The target was a DUF3283 family protein from Motilimonas, and the sequence used may represent one domain of it. Its binding site combined an N-terminal strand with a largely helical surface. The binder was a nanobody (VHH), and residues were numbered sequentially along each chain, not by an antibody scheme.

Target sequence: MKQSYNLALLPSDEKQGIEVDKQAAYDVWKVQTGEQPEFYLEQQKAKFNSEQALAIYVQGIEKYKKMPA

Starting nanobody: QVQLQESGGGLVAAGGSLRLSCAASGNISNFAAVGWYRQAPGKERELVASIISGFVRVYADSVKGRFTISRDNAKNTVYLAMASLKPEDTAVYYCAAGRWAFDDDEGDPDVEYIYWGQGTQVTVSS

Modelled complex:
């Protein structure tokens, strides 16, 4: 049974943080499926120009590596 | 595999309060979202509250200001504090955990809730 939630209705600042977390999950998935090499994650970190966004991304990488693909 | 078990439901008078708990067998901090849905007789299951990405809390408009979602990562437990309860809140409440959807980014929704508890009945008498 699947239920879905539409993130587009969230306030912009909350949506931005969620999008960074989602990007972390997606990048981990690409590494785990072999689409990208492990060093891809370090390369992706360079795209974040705020400490807040980078922190969300790094925390996301750590937590999503622990989930089964 | 994740197993979710709700508790804390029951019968309460209008204006009263209840706290629901959801114990998880897996690490809930590793999911895209964890939260609560409810289903009243004859109605579709609806989102009540959720914690997304571990730091954004969302609520249905009908419960804003009355319900509070929280979690205790050390206990691997999610809570729903319900205050100022109304007969319209009568439903089976389900704990749910979701993953990010990666197979199609167009036309979000972005979170798919795929793990569900068995539900706990909340009945609010007038």
């Amino acid at each position: 049974m699947k239920q879905s939630y539409n993130l587009a209705l969230l306030p912009s600042d909350e949506k931005q943080g969620i999008e960074v977390d989602k990007q972390a999950a997606y990048d981990v998935w690409k590494v785990q499926t072999g689409e990208q090499p492990e060093f891809y994650l370090e390369q992706q970190k360079a795209k974040f120009n705020s400490e807040q966004a980078l922190a969300i991304y790094v925390q996301g990488i750590e937590k999503y590596k622990k989930m089964p693909a | 595999q994740v197993q979710l078990q709700e508790s804390g439901g029951g019968l309460v008078a209008a204006g009263g309060s209840l706290r629901l708990s959801c114990a998880a067998s897996g690490n809930i901090s590793n999911f895209a979202a964890v939260g609560w849905y409810r289903q009243a007789p004859g109605k579709e299951r609806e989102l009540v509250a959720s914690i997304i990405s571990g730091f954004v809390r969302v609520y249905a408009d009908s419960v804003k200001g009355r319900f509070t979602i929280s979690r205790d990562n050390a206990k691997n437990t999610v809570y729903l504090a319900m205050a100022s309860l109304k007969p319209e809140d009568t439903a089976v409440y389900y704990c749910a955990a979701g993953r990010w959807a990666f197979d199609d980014d167009e036309g979000d929704p972005d979170v798919e809730y795929i793990y569900w508890g068995q539900g706990t009945q909340v009945t609010v008498s007038s």

All structures and outcomes here were computed from a model of the complex, and none was measured in an assay.

In the starting design, the nanobody's CDR3 paired backbone to backbone with Gln3 and Tyr5 of the target strand, flanked by framework residues. CDR2 and the aromatic residues of CDR3 lay against the target helices, and CDR1 rested on target Met67. Each mutant was made from, and compared with, the best design so far.

## Asp110→Asn

Asp110, in the nanobody's CDR3, only grazed target Tyr5, Leu7 and Lys22. Replacing it with its neutral amide left predicted affinity essentially unchanged. Asn110 was just as loosely engaged, although nanobody Tyr113 gained contact with target Tyr5. The negative charge apparently contributed little in this arrangement.

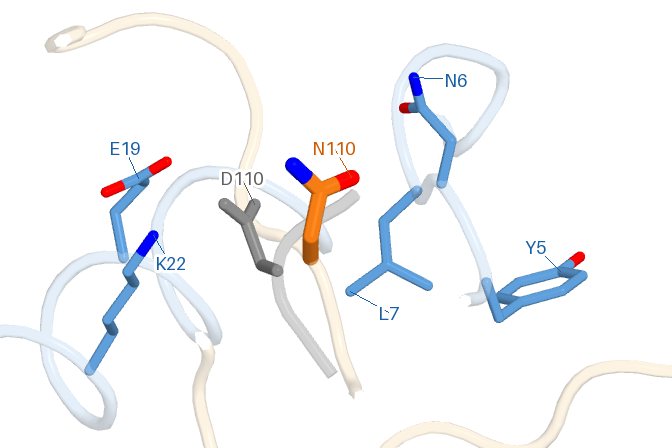
Asp110→Asn near target Tyr5, Asn6, Leu7 and Lys22, with the old side chain in gray, the new one in orange and target residues in blue. These views use one predicted model apiece and draw its polar contacts as dashes; the description keeps to bonds found in a majority of the models.

## Asp110→Gly and Val111→Ser

This mutant changed the loosely held Asp110 together with its CDR3 neighbor Val111, whose backbone was hydrogen-bonded to that of target Tyr5. The calculation rated it level with the starting design. Gly110 made no consistent contact, Ser111 only brushed target Gln3, and nanobody Tyr113 lost its backbone bond to Gln3. This original strand pairing therefore seemed to add little.

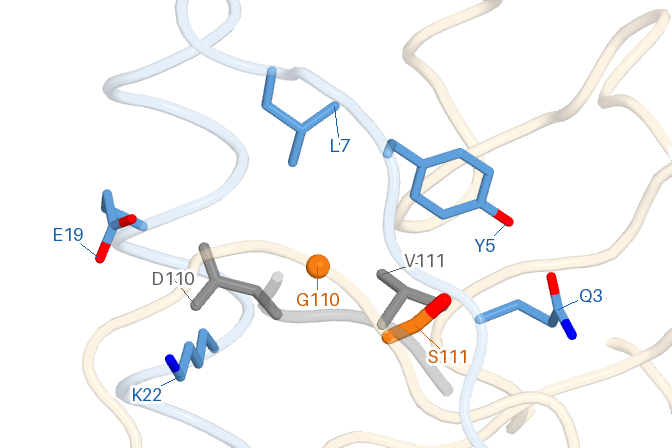
Asp110→Gly and Val111→Ser, with target Gln3, Tyr5, Leu7 and Lys22.

## Val111→Glu

Nanobody Val111, the backbone partner of target Tyr5, was next changed alone. The mutant came out neither ahead nor behind in the prediction. Glu111 lay against Tyr5 and hydrogen-bonded to it, while nanobody Tyr113 switched its backbone pairing from target Gln3 to Met1. The strand appeared able to accept alternative pairings, with gains offsetting losses.

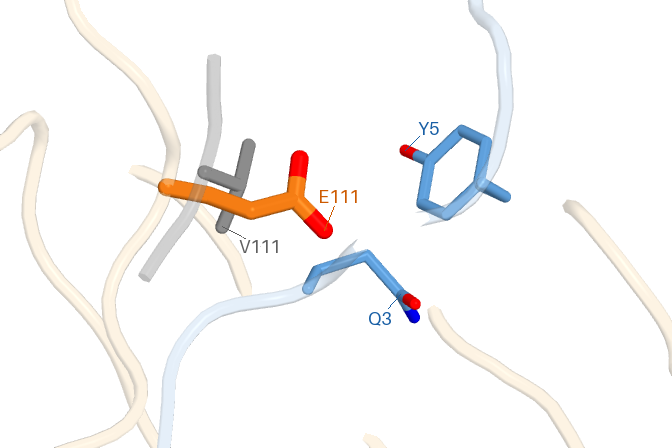
Val111→Glu beside target Gln3 and Tyr5.

## Trp100→Tyr

Trp100 of CDR3 sat among target Leu7, Ile18, Lys22, Ala25 and Tyr64, and formed a hydrogen bond with Tyr64. Tyrosine at this position was disfavored by the calculation. It retained Ile18, Lys22 and Ala25 and hydrogen-bonded to target Asp21, but no longer reached Leu7 or Tyr64. The larger indole probably filled this mostly nonpolar site in a way that a single ring could not, even with a new polar contact.

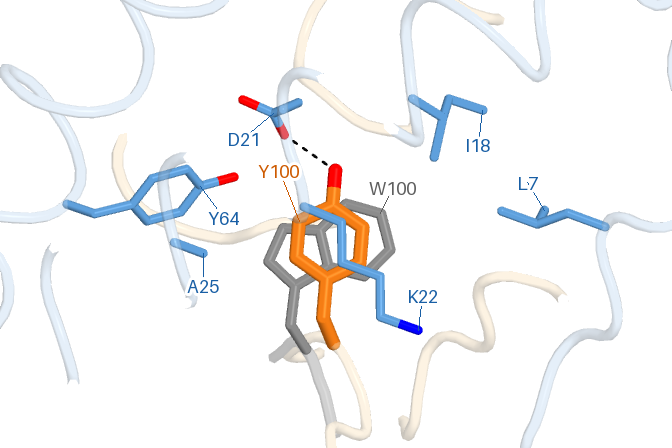
Trp100→Tyr among target Leu7, Ile18, Asp21, Lys22, Ala25 and Tyr64.

## Phe102→Val

The ring of Phe102, also in CDR3, rested on target Ala25 and Tyr26. With valine in its place, predicted affinity was about the same. Val102 kept only a slight contact with Tyr26, suggesting that this patch mattered less than the adjacent site occupied by nanobody Trp100.

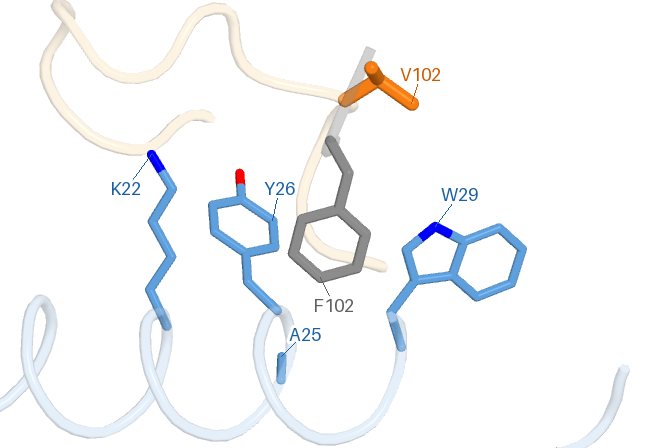
Phe102→Val near target Lys22, Ala25, Tyr26 and Trp29.

## Ala101→Ile

Ala101 lay between those aromatic CDR3 residues and was only marginally in contact with target Lys22. The isoleucine mutant was a better predicted binder and became the best design so far. The backbone of Ile101 hydrogen-bonded to Lys22, nanobody Asp110 bonded to the backbone of target Leu7, and nanobody Phe55 gained contact with target Asp21. Because the new side chain did not itself settle against the target, the benefit may have been indirect, with a β-branched residue restricting the loop's shape.

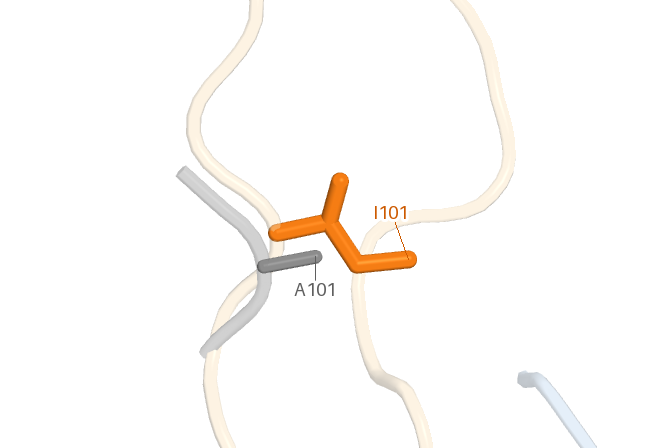
Ala101→Ile, with no target residue close enough to be drawn.

## Asn30→Ser and Ser53→Glu

Asn30 of CDR1 contacted target Met67. Ser53 of CDR2 lay against target Asp21 and hydrogen-bonded to it, while its backbone bonded to target Lys63. Changing both was strongly disfavored by the calculation. The mutant could not be placed reliably on the target, so no new contacts could be assigned. Replacing a small hydroxyl with a longer carboxylate beside Asp21 could plausibly cause repulsion and crowding, but neither mutation was tested alone.

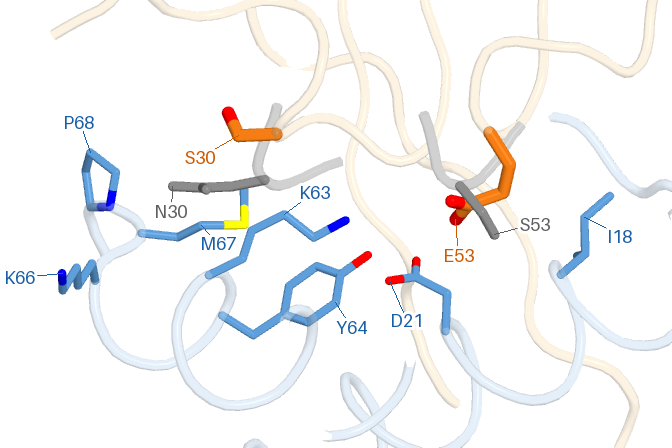
Ser53→Glu and Asn30→Ser, with target residues including Asp21, Lys63 and Met67.

## Asp110→Glu

In the design carrying Ile101, nanobody Asp110 was closely engaged: it paired with the backbone of target Tyr5, contacted and hydrogen-bonded to Leu7, and formed a salt bridge with Lys22. Lengthening it to glutamate made no appreciable difference to predicted affinity. Glu110 lay against target Ser4 and Asn6 instead, and nanobody Asp108 formed a salt bridge with target Lys15 while also approaching the like-charged Glu19. This acidic stretch of CDR3 seemed to exchange one set of partners for a comparable one.

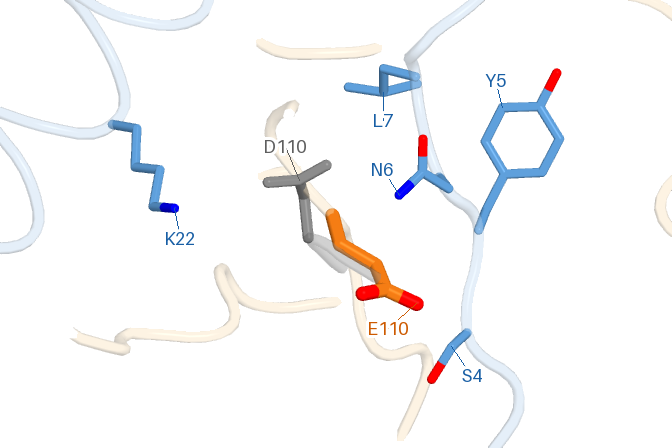
Asp110→Glu with target Ser4, Tyr5, Asn6, Leu7 and Lys22.

## Phe55→Met and Asp110→Tyr

Phe55 of CDR2 covered target Gly17, Ile18, Asp21 and Ile56, and CDR3 Asp110 engaged target Tyr5, Leu7 and Lys22. Predicted affinity was much lower when both were replaced. The nanobody moved on the target: Met55 kept only Gly17 and Ile56, Tyr110 lay against target Lys2, and nanobody Ser53 lost its backbone bond to target Lys63. Loss of the flat ring at position 55, added bulk at position 110, or both could have been responsible.

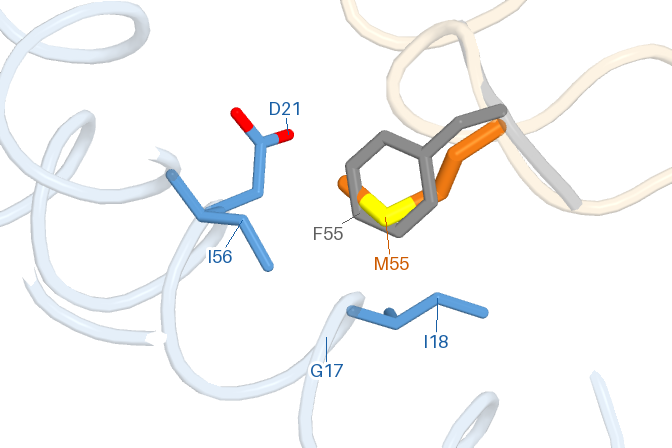
Phe55→Met beside target Gly17, Ile18, Asp21 and Ile56.

## Asp103→Glu and Pro109→Ile

Within CDR3, Asp103 had no persistent target contact, and Pro109 rested on target Ser4. The double mutant came out far ahead in the prediction and, with Ile101 retained, became the best design so far. Glu103 merely grazed target Lys22. Ile109 paired with the backbone of target Tyr5 and placed its side chain against Tyr5, Leu7 and Ile18. Nanobody Val111 and Tyr113 now paired with target Gln3 and Met1, respectively, and framework Tyr37 hydrogen-bonded to Gln3.

Proline lacks a backbone NH, so isoleucine may have allowed more extensive strand pairing while also covering a hydrophobic patch. The contacts pointed to position 109, although no mutant separated the two mutations.

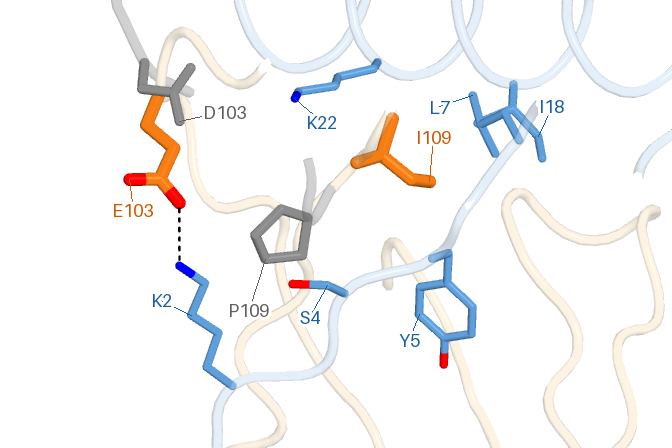
Pro109→Ile and Asp103→Glu, with target Ser4, Tyr5, Leu7, Ile18 and Lys22.

## Ser29→Glu

Ser29 of CDR1 lay at the edge of the interface, in slight contact with target Lys63. The calculation showed no preference between serine and glutamate. Glu29 remained equally peripheral and formed no salt bridge, so proximity to an opposite charge was apparently not enough to help.

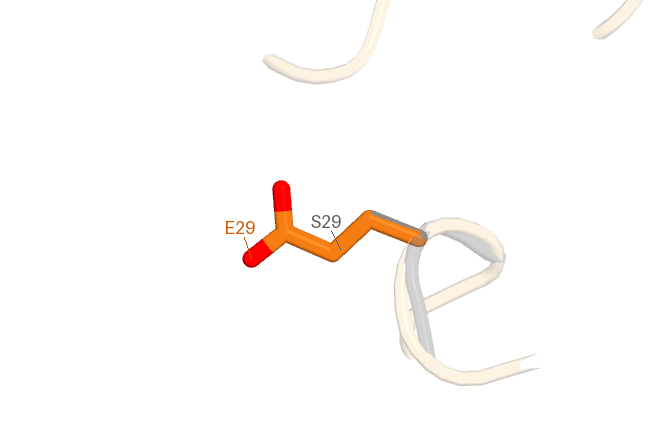
Ser29→Glu, with no target residue near enough to be shown.

## Gly54→Arg

Gly54, between Ser53 and Phe55 in CDR2, also made only glancing contact with target Lys63. The arginine mutant was a poorer predicted binder. Arg54 formed a salt bridge with target Asp21 and lay against Lys63, but nanobody Ser53 lost its backbone bond to Lys63, and nanobody Phe31 left target Met67. The loop may have needed glycine's small size or backbone freedom more than it needed an ion pair.

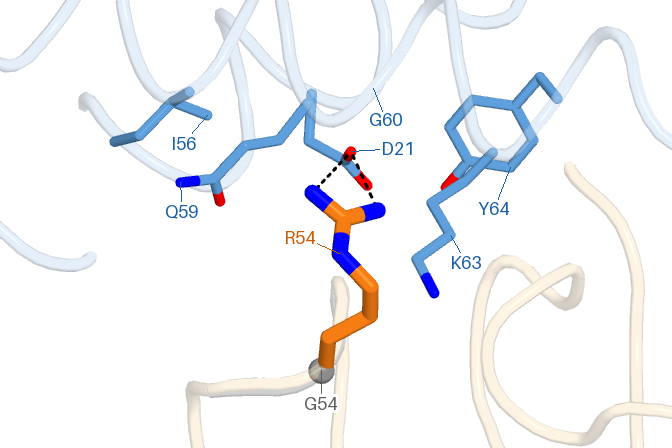
Gly54→Arg among target Asp21, Ile56, Lys63 and Tyr64.

## Phe55→Ile and Glu112→Lys

At this stage CDR2 Phe55 lay on target Gly17 and Ile56, while CDR3 Glu112 contacted target Met1 and hydrogen-bonded to its backbone. The mutant with both replaced fell far behind in the prediction. Ile55 touched target Glu14 and Gly17 but not Ile56, and Lys112 only skimmed Met1 and Lys2. Hydrogen bonds from nanobody Tyr37 to target Gln3 and from nanobody Ser50 to target Tyr5 were lost. Isoleucine may have been too short to span the helices, and lysine may have been repelled by the positively charged N-terminal end of the target, but these effects were not separated.

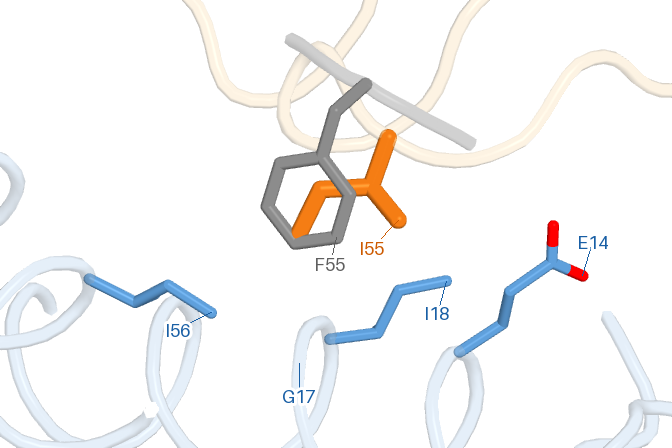
Phe55→Ile near target Glu14, Gly17, Ile18 and Ile56.

## Gly107→Trp

Gly107 of CDR3 passed lightly by target Tyr5, Asn6 and Leu7. Introducing tryptophan neither raised nor lowered predicted affinity appreciably. Trp107 formed a backbone hydrogen bond with Leu7, but its ring found no firm contact. The position seemed to have room for bulk without offering it a pocket.

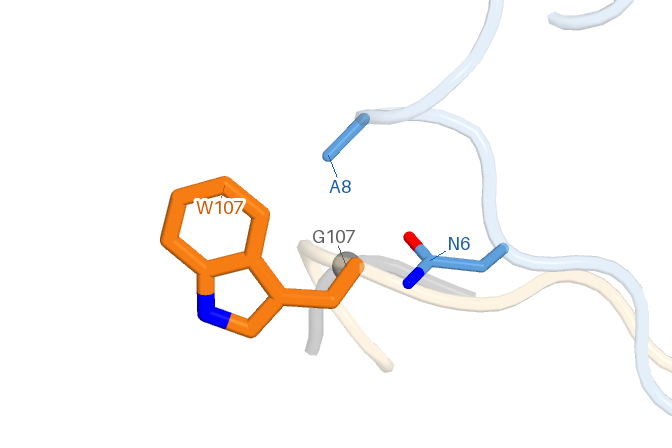
Gly107→Trp beside target Asn6 and Ala8.

## Glu112→Asp and Tyr113→Leu

At the end of CDR3, Glu112 was hydrogen-bonded to the backbone of target Met1. Tyr113 paired with the Met1 backbone, lay against target Gln3 and hydrogen-bonded to target Tyr5. The double mutant was an equivalent predicted binder to the best design so far. Asp112 had only slight contact with Met1, whereas Leu113 preserved the backbone pairing and the contact with Gln3. The lost side-chain hydrogen bonds thus appeared dispensable, at least with the pairing and the negative charge retained.

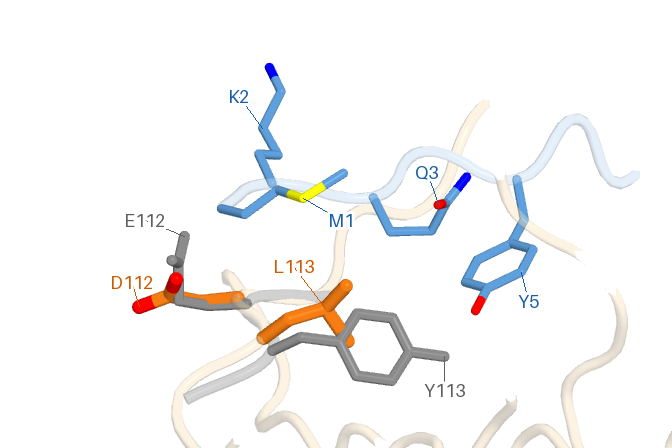
Tyr113→Leu and Glu112→Asp along target Met1, Lys2, Gln3 and Tyr5.

## Phe31→Met and Val111→Tyr

Phe31 of CDR1 rested on target Met67, and CDR3 Val111 paired with the backbone of target Gln3 while contacting Tyr5. Replacing both gave a much poorer predicted binder. Met31 left Met67 and only grazed target Tyr64. Tyr111 still touched Tyr5 but lost the backbone pairing, and framework Tyr37 and Leu47 lost contacts with target Met1 and Gln3. A large ring at position 111 may have pushed the strand away from the framework, although the CDR1 mutation could equally have contributed.

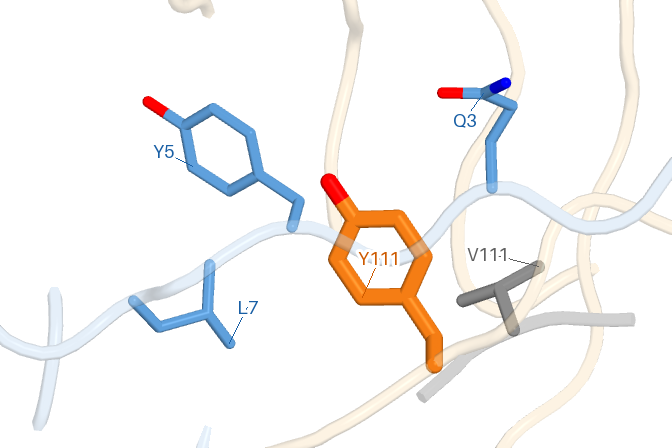
Val111→Tyr next to target Gln3, Tyr5 and Leu7.

## The resulting design

The best design overall carried Ala101→Ile, Asp103→Glu and Pro109→Ile, all in CDR3. Its predicted affinity was much higher than that of the starting design, and its interface was modelled with confidence.

Final nanobody: QVQLQESGGGLVAAGGSLRLSCAASGNISNFAAVGWYRQAPGKERELVASIISGFVRVYADSVKGRFTISRDNAKNTVYLAMASLKPEDTAVYYCAAGRWIFEDDEGDIDVEYIYWGQGTQVTVSS

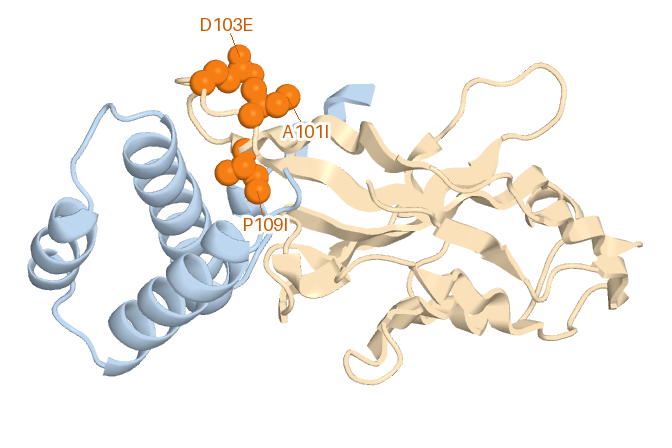
The whole final complex, with the target in pale blue, the nanobody in pale orange and the side chains that differ from the start as orange spheres.

Along the target's N-terminal strand, the predictions favored backbone pairing of nanobody positions 109, 111 and 113 with target Tyr5, Gln3 and Met1, supported by framework Tyr37 and Leu47. The preferred design had a branched hydrophobic residue at 109, in place of proline, covering target Tyr5, Leu7 and Ile18. It also had a compact valine at 111 and an acidic residue at 112, with leucine tolerated at 113.

On the helices, the predictions favored tryptophan over tyrosine at nanobody position 100, glycine over arginine at 54, and isoleucine over alanine at 101. Evidence from double mutants only also supported keeping a small hydrogen-bonding Ser53 beside target Asp21, Phe55 across target Gly17 and Ile56, and Phe31 on target Met67. On that same limited evidence, the changes to avoid were an acid at nanobody position 53, a base at 112 and tyrosine at 110 or 111. The mutations tried at positions 29, 102 and 107 made little difference. Overall, the predictions favored strand pairing combined with well-fitted hydrophobic side chains over added charges.